Nanobody substitutions against a putative methylated DNA-protein cysteine methyltransferase from Gammaproteobacteria

Target sequence: MNDSQKIYQVLHSIPKGRLCSYGEVAKLAGLPGKARWVGKLLSQLPADSKLPWFRVINAQGKISFPPGSESHSRQLNHLIEEGSADHQGKILWRECRWC

Starting nanobody, numbered sequentially along the chain: QVQLVESGGGLVQAGGSLRLACIASGRTSILLYYAWFRQAPGKEREFVAAIIWITGVTYYGESVKGRFTISRDNAKNTVYLQMNRLKPEDTAVYFCAAASRPVDNYYDPSNWGFWGQGTQVTVSS

The two are predicted to dock like this:
Amino acid sequence: MNDSQKIYQVLHSIPKGRLCSYGEVAKLAGLPGKARWVGKLLSQLPADSKLPWFRVINAQGKISFPPGSESHSRQLNHLIEEGSADHQGKILWRECRWC
Amino acid sequence: QVQLVESGGGLVQAGGSLRLACIASGRTSILLYYAWFRQAPGKEREFVAAIIWITGVTYYGESVKGRFTISRDNAKNTVYLQMNRLKPEDTAVYFCAAASRPVDNYYDPSNWGFWGQGTQVTVSS
């Protein structure tokens, strides 16, 4: 299993309504210190990807896309739908951390 | 809540093999990492091997690399340690450990929140 496949396996394993940081995904994939590469890999996913890329946010509990951007809004809407952000758009990082 | 139980220890002659098992029960879904540690009389606990449950990625202590193999069986919630070409210096109590958070330093026992009671392995010359 190559490094991208390991990261995809970790993504698929994040339960609905739970969140991980890029660094935690990298560690679980056996690639400690590769948080930036995880971010790059996720940014290259097709728009119609079935992988739950939106469950990954930064270590400060925030979406990495610029606030106000279309990508930020799309990810935030996924988190609201799953209950990992409230209806006002507050990300419930401490409550919903998987690991 | 979480219980780890080791089995498979015993007495074996140098050059022989043993297979240890660690069966996890209770809230095992929170466990992300498993490890084996060992402790010889008068010594500190020593890291032996670790496995990341989700991906199956493994790590080994230098003294056992190439001789020991850690593996998992998802269906049985069981982690194994296959120990080959055993030496008298492998004599120790072997402990199963687990973590519910990502582990930075596998060698440090304080990073592991769950422990079994241990199983004795004795290698005679």

Nothing here has been made or assayed, and every structure and binding effect is a computed prediction.

With the starting nanobody as the template, what does Y33W+I54F do?

Prediction: Binding is much weaker. In the template, CDR1 residue Y33 packs against target L28. I54 in CDR2 lies against target V10, S13 and W98 and makes a backbone hydrogen bond to Q9. The variant cannot be placed reliably on the target. Both new side chains are larger, so crowding is a plausible cause.

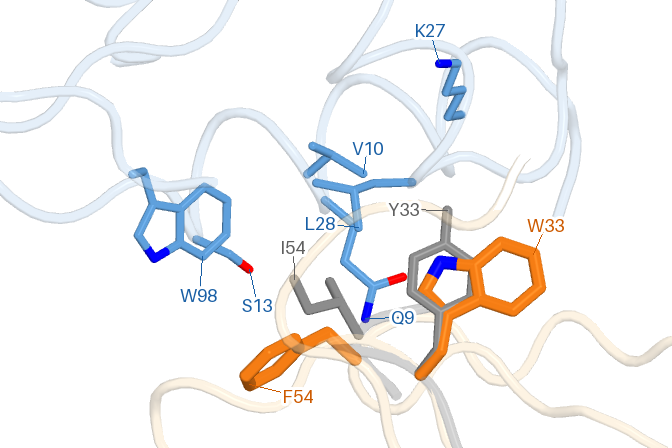
Y33W+I54F overlaid on the template's pose near target V10, L28 and W98, with old side chains gray, new ones orange and target residues blue. These views use one predicted model apiece and draw its polar contacts as dashes; the description keeps to bonds found in a majority of the models.

How does I54R+T55N compare with the template?

Prediction: It binds far more weakly, with no dependable pose. Arginine brings a charge to the largely nonpolar contact with target V10 and W98. Asparagine may not reproduce the hydrogen bond from binder T55 to the backbone of target L28.

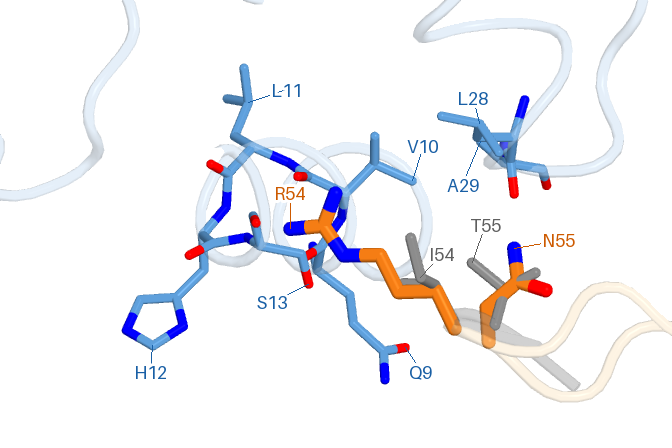
I54R+T55N overlaid on the template's pose near target Q9, V10, S13 and L28.

What follows from Y33F+T55V?

Prediction: Binding is stronger, and this variant becomes the template. Each substitution gives up a hydroxyl. F33 still packs on target L28, while V55 trades the hydrogen bond for packing against target K6 and A29. Valine has threonine's shape but is nonpolar, which probably suits the alanine and the lysine's hydrocarbon stem. Binder L32 also gains contact with target W98, and binder P102 with L28. The two substitutions' shares cannot be separated.

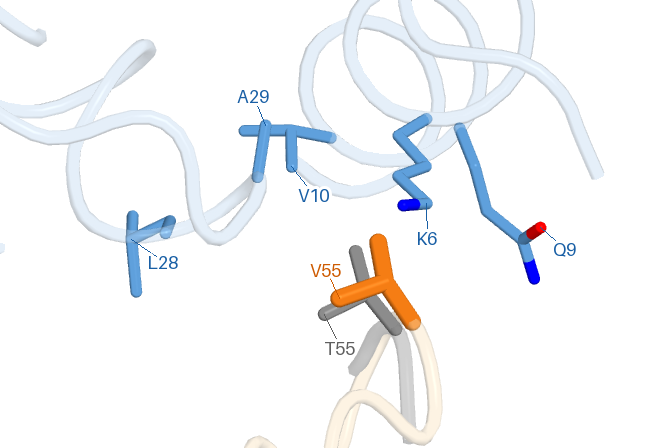
T55V beside target K6, L28 and A29.

What is the effect of I30R+L32F in CDR1?

Prediction: The pair gives stronger binding and is carried forward. Binder I30 had no lasting contact, whereas R30 hydrogen-bonds to the backbone of target R97 and W98 and packs on W98. F32 keeps the leucine's contacts with target L28 and W98 and adds C99, which binder P102 stops touching. The broader ring may cover this hydrophobic patch more fully, though either substitution could supply the gain.

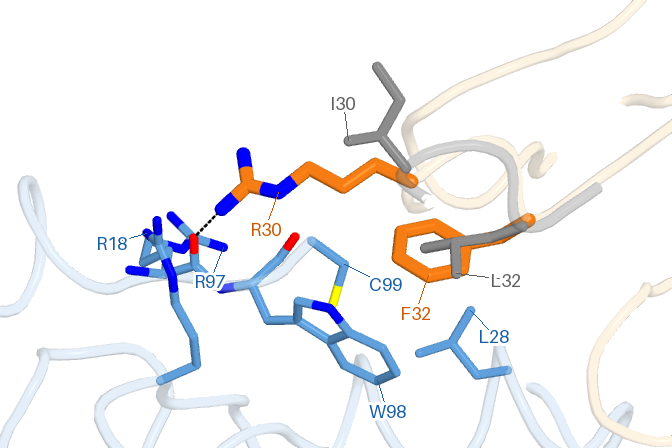
I30R+L32F near target L28, R97, W98 and C99.

What happens with F33L+Y59E?

Prediction: Binding becomes much weaker, and no reliable complex emerges. Leucine removes the ring that rests on target L28, perhaps leaving a gap. Y59 in CDR2 only grazes target G30, so contacts say little about what glutamate does there.

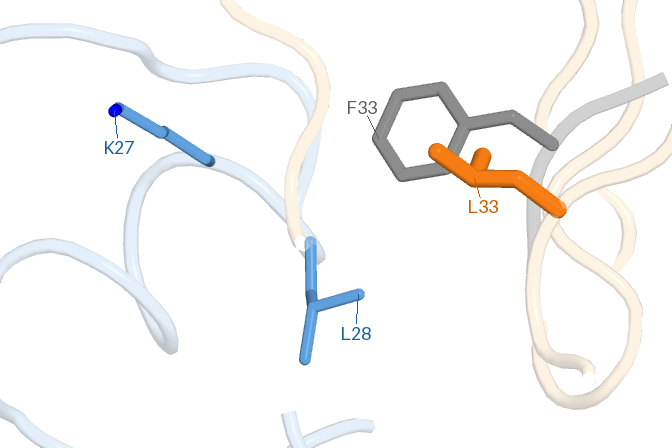
F33L beside target K27 and L28.

How does R30E+V55S fare?

Prediction: Far weaker binding results, with an uncertain pose. Glutamate cannot donate the hydrogen bonds that binder R30 makes to the target backbone. Serine is smaller and more polar than valine and probably packs less well on target K6 and A29.

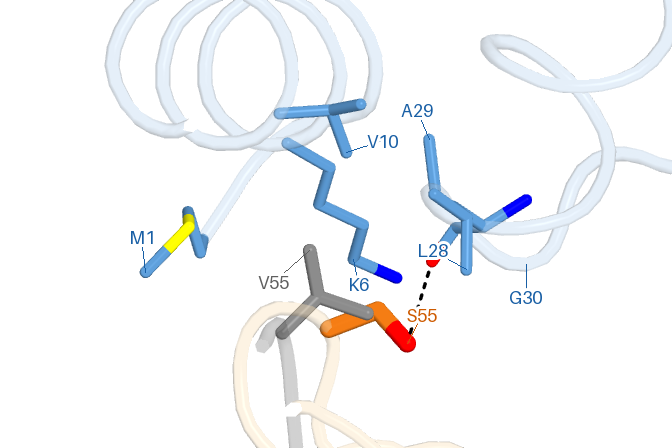
V55S near target K6, V10 and A29.

What does R30Y+I54L do to binding?

Prediction: It is much weaker. Binder Y30 packs on target W98 but lacks the arginine's hydrogen bonds. L54 keeps the backbone hydrogen bond to target Q9 and the contact with S13, yet no longer packs on Q9, V10 or W98. Leucine and isoleucine are isomers, so those losses suggest that the location of the branch matters here.

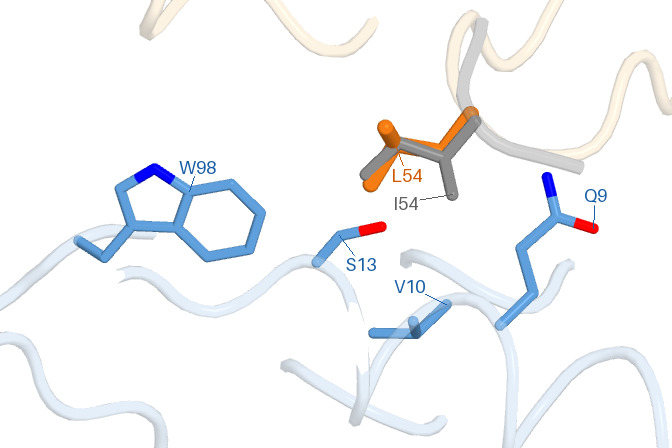
I54L among target Q9, V10, S13 and W98.

What comes of I52V+V55I in CDR2?

Prediction: The variant is a far weaker binder and has no trustworthy pose. Valine shortens the side chain that meets target L28, while isoleucine lengthens the one against target K6 and A29. Each differs by a single carbon, which suggests a close fit at one or both sites.

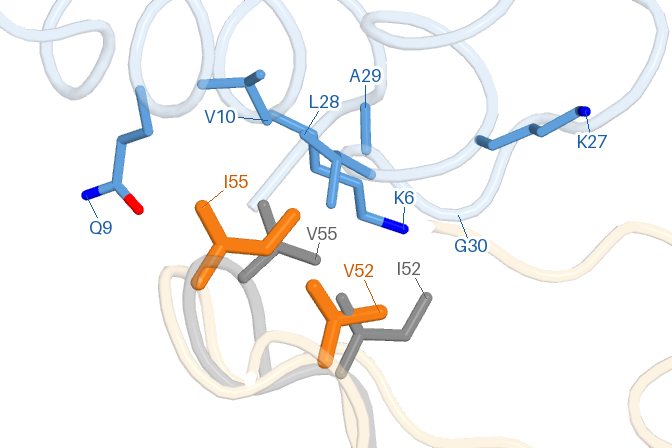
I52V+V55I near target K6, L28 and A29.

How does the template respond to F32P+V55P?

Prediction: Binding turns much weaker, and the model cannot settle on a complex. Proline removes the aromatic ring lying on target L28, W98 and C99 and replaces the valine against K6 and A29. It also restricts the backbone and lacks an amide hydrogen, so either loop may be distorted.

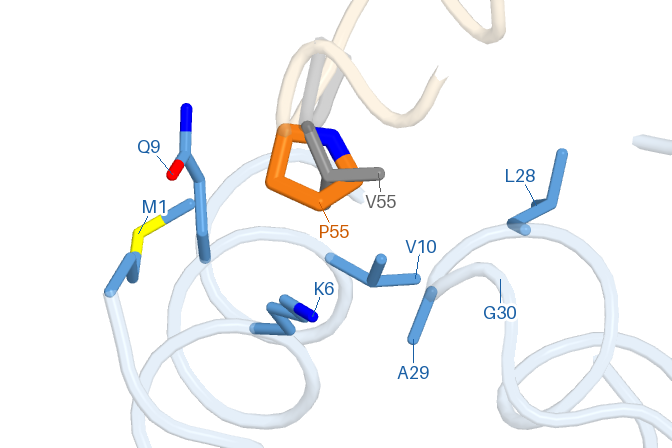
V55P overlaid on the template's pose near target K6 and A29.

What about R30K+I52Q?

Prediction: Much weaker binding is expected, without a well-defined pose. Lysine keeps the charge at binder position 30 but has a different hydrogen-bonding tip. Glutamine puts a polar amide where I52 packs on target L28, a likely mismatch.

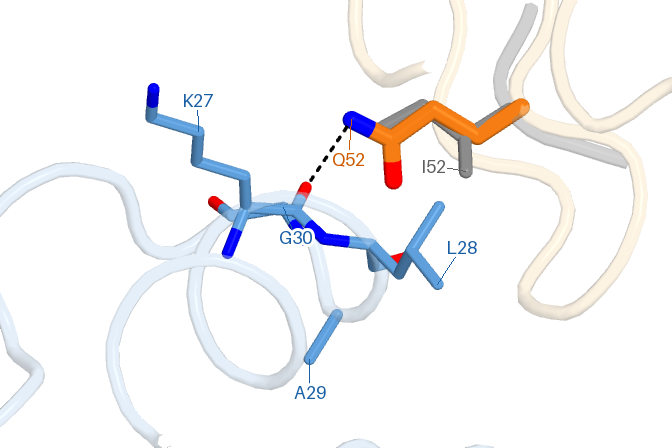
I52Q beside target K27, L28, A29 and G30.

What changes with R30N+I52L?

Prediction: Binding is far weaker. Binder N30 holds no contact with the target. L52 merely brushes target K27, L28, A29 and G30, where isoleucine packed on L28. Being hydrophobic therefore seems insufficient at position 52, although the paired substitution clouds that inference.

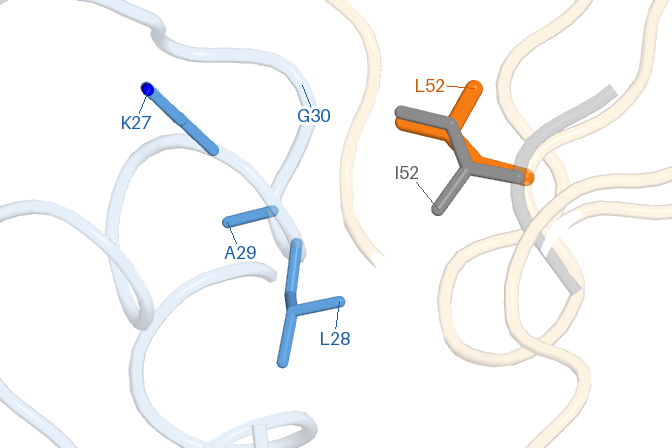
I52L beside target K27, L28, A29 and G30.

Where does R30E+V55F stand against the template?

Prediction: It binds much more weakly, and its placement is unresolved. Glutamate again removes the arginine that bonds to the backbone of target R97 and W98. Phenylalanine may be too bulky for valine's place beside target K6 and A29.

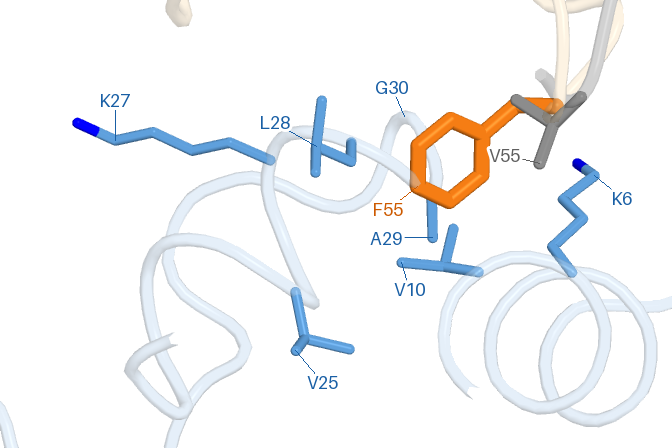
V55F overlaid on the template's pose near target K6, V10 and A29.

What does F33Y+P102I produce?

Prediction: Stronger binding makes this the new template. The restored Y33 packs on target L28 just as phenylalanine did. In CDR3, P102 had been packing only on target K27, whereas I102 reaches E24, K27, L28 and C99. Isoleucine's longer nonpolar side chain is the likelier source of the gain, though it is not tried alone.

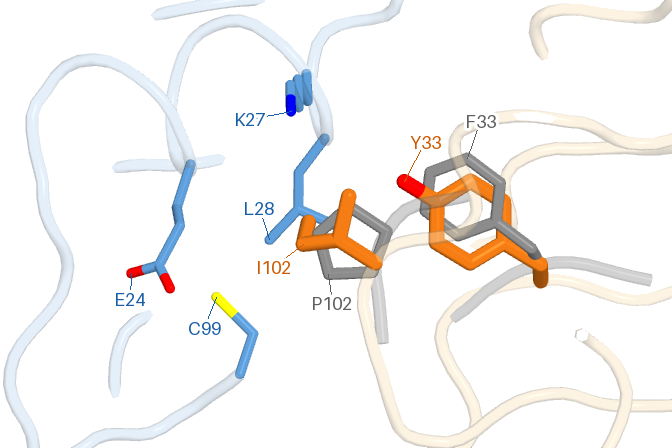
F33Y+P102I near target E24, K27, L28 and C99.

What is the result of R30S+R101M?

Prediction: Binding is much weaker, with no credible pose. Serine is probably too short for binder R30's hydrogen bonds, but it also removes a positive charge close to target R18. R101 in CDR3 makes only glancing contact with target C99. These contacts do not clearly account for so large a loss.

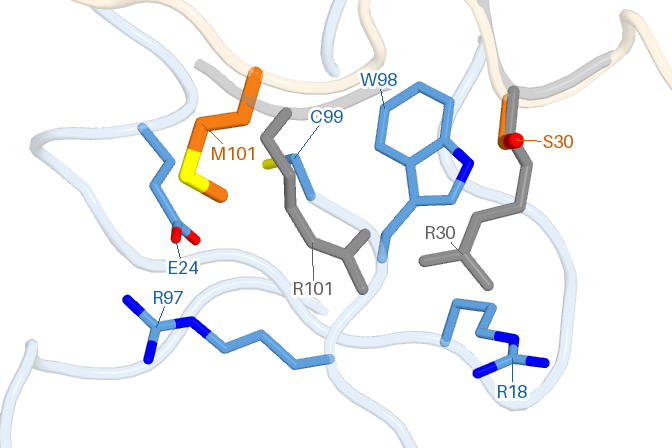
R30S+R101M overlaid on the template's pose near target R18, R97, W98 and C99.

How does R30Y+I102P behave?

Prediction: It is a far weaker binder. Y30 packs on target W98 in place of hydrogen-bonding to the backbone there. P102 retains target K27 but loses E24, L28 and C99. That supports a packing role for isoleucine, although tyrosine may share the cost.

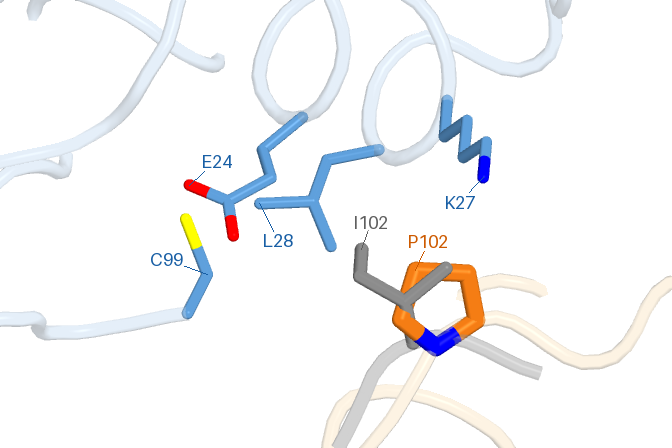
I102P beside target E24, K27, L28 and C99.

What does Y33R+D104I bring?

Prediction: Much weaker binding follows, and the pose is unreliable. Arginine replaces the ring on target L28 with a flexible, charged chain close to target K27. Isoleucine cannot form the salt bridge that D104 in CDR3 makes with that lysine. Either change could explain the loss.

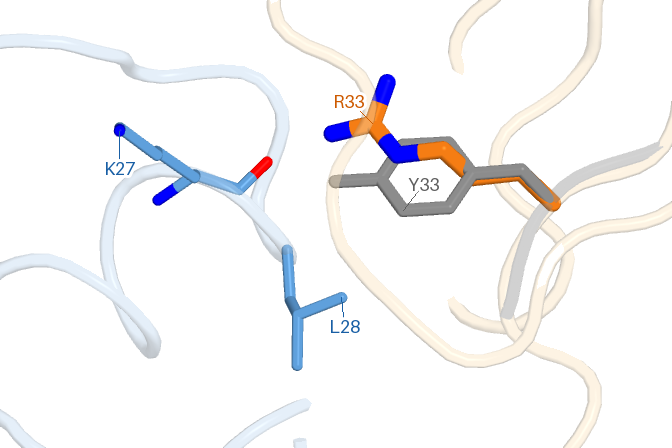
Y33R overlaid on the template's pose near target K27 and L28.

What difference does R30S+S100A make?

Prediction: Binding is about the same, and the template is kept. Binder S30 has no persistent target contact, nor does CDR3 position 100 as serine or alanine. The arginine's hydrogen bonds thus appear dispensable, perhaps because its repulsion with target R18 offsets them, unless A100 compensates unseen. This points to R101M as the costly part of R30S+R101M, and cautions against blaming position 30 for the other losses.

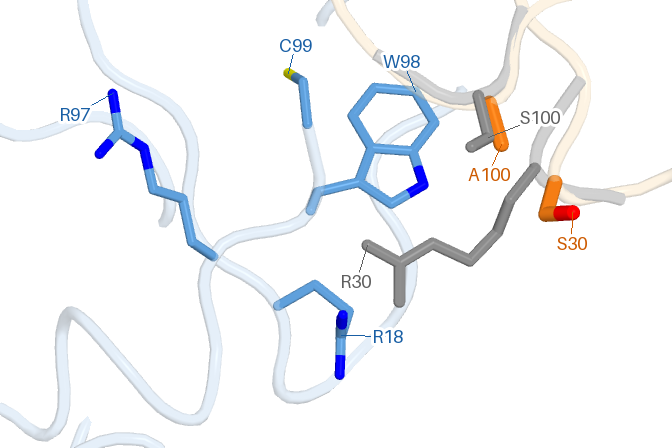
R30S+S100A near target R18, R97, W98 and C99.

What is the outcome of V57Y+R101I?

Prediction: Binding is far weaker, and no convincing complex forms in the model. V57 in CDR2 packs on target K6, where tyrosine may be too large. Replacing binder R101 again accompanies a large loss, which its slight contact with target C99 does not explain.

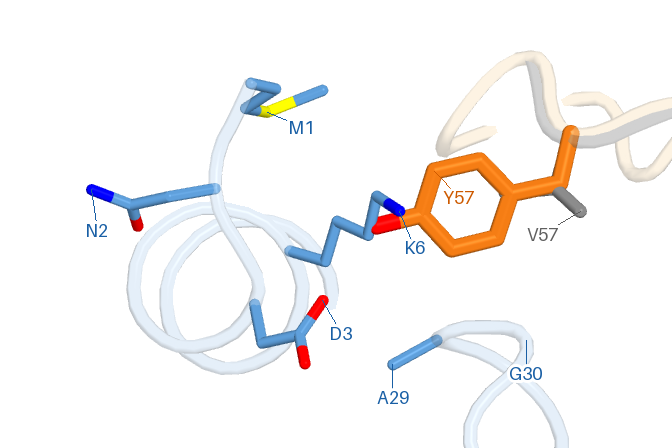
V57Y overlaid on the template's pose near target K6, A29 and G30.

The best design carries I30R+L32F+T55V+P102I, with position 33 back at tyrosine. Its modelled interface is confident, and its predicted binding is much stronger than that of the starting nanobody.

Final sequence: QVQLVESGGGLVQAGGSLRLACIASGRTSRLFYYAWFRQAPGKEREFVAAIIWIVGVTYYGESVKGRFTISRDNAKNTVYLQMNRLKPEDTAVYFCAAASRIVDNYYDPSNWGFWGQGTQVTVSS

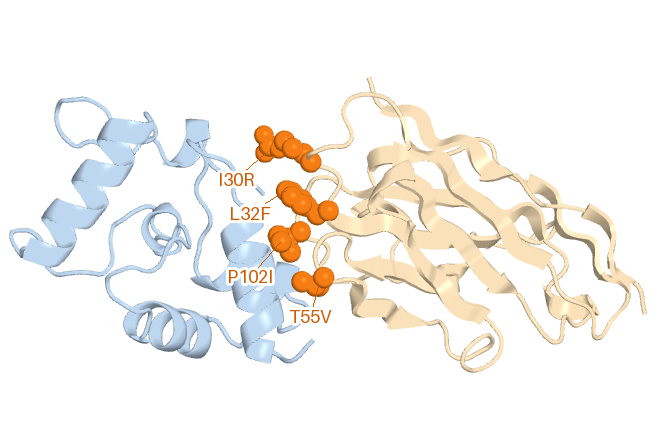
The whole final complex, with the target pale blue, the binder pale orange and side chains that differ from the start as orange spheres.

The predictions favor closely fitted, mostly nonpolar packing around target L28, shared by binder F32, Y33, I52 and I102. Position 32 does well with phenylalanine, which also reaches target W98 and C99, and position 33 with tyrosine or phenylalanine. Isoleucine at 102 spans target E24, K27, L28 and C99, with binder D104 supplying a negative charge for K27. In CDR2, the favored side chains branch next to the backbone: I52 on target L28, I54 on Q9, V10, S13 and W98, V55 on K6 and A29, and V57 on K6. Binder R30 bonds to the target backbone, but serine serves about as well when paired with A100.

The predictions argue against changing size or branching at those CDR2 positions, putting tryptophan, leucine or arginine at 33, using proline at 32, 55 or 102, and replacing R101 or D104. Because every substitution comes paired with another, these preferences remain inferences about each position.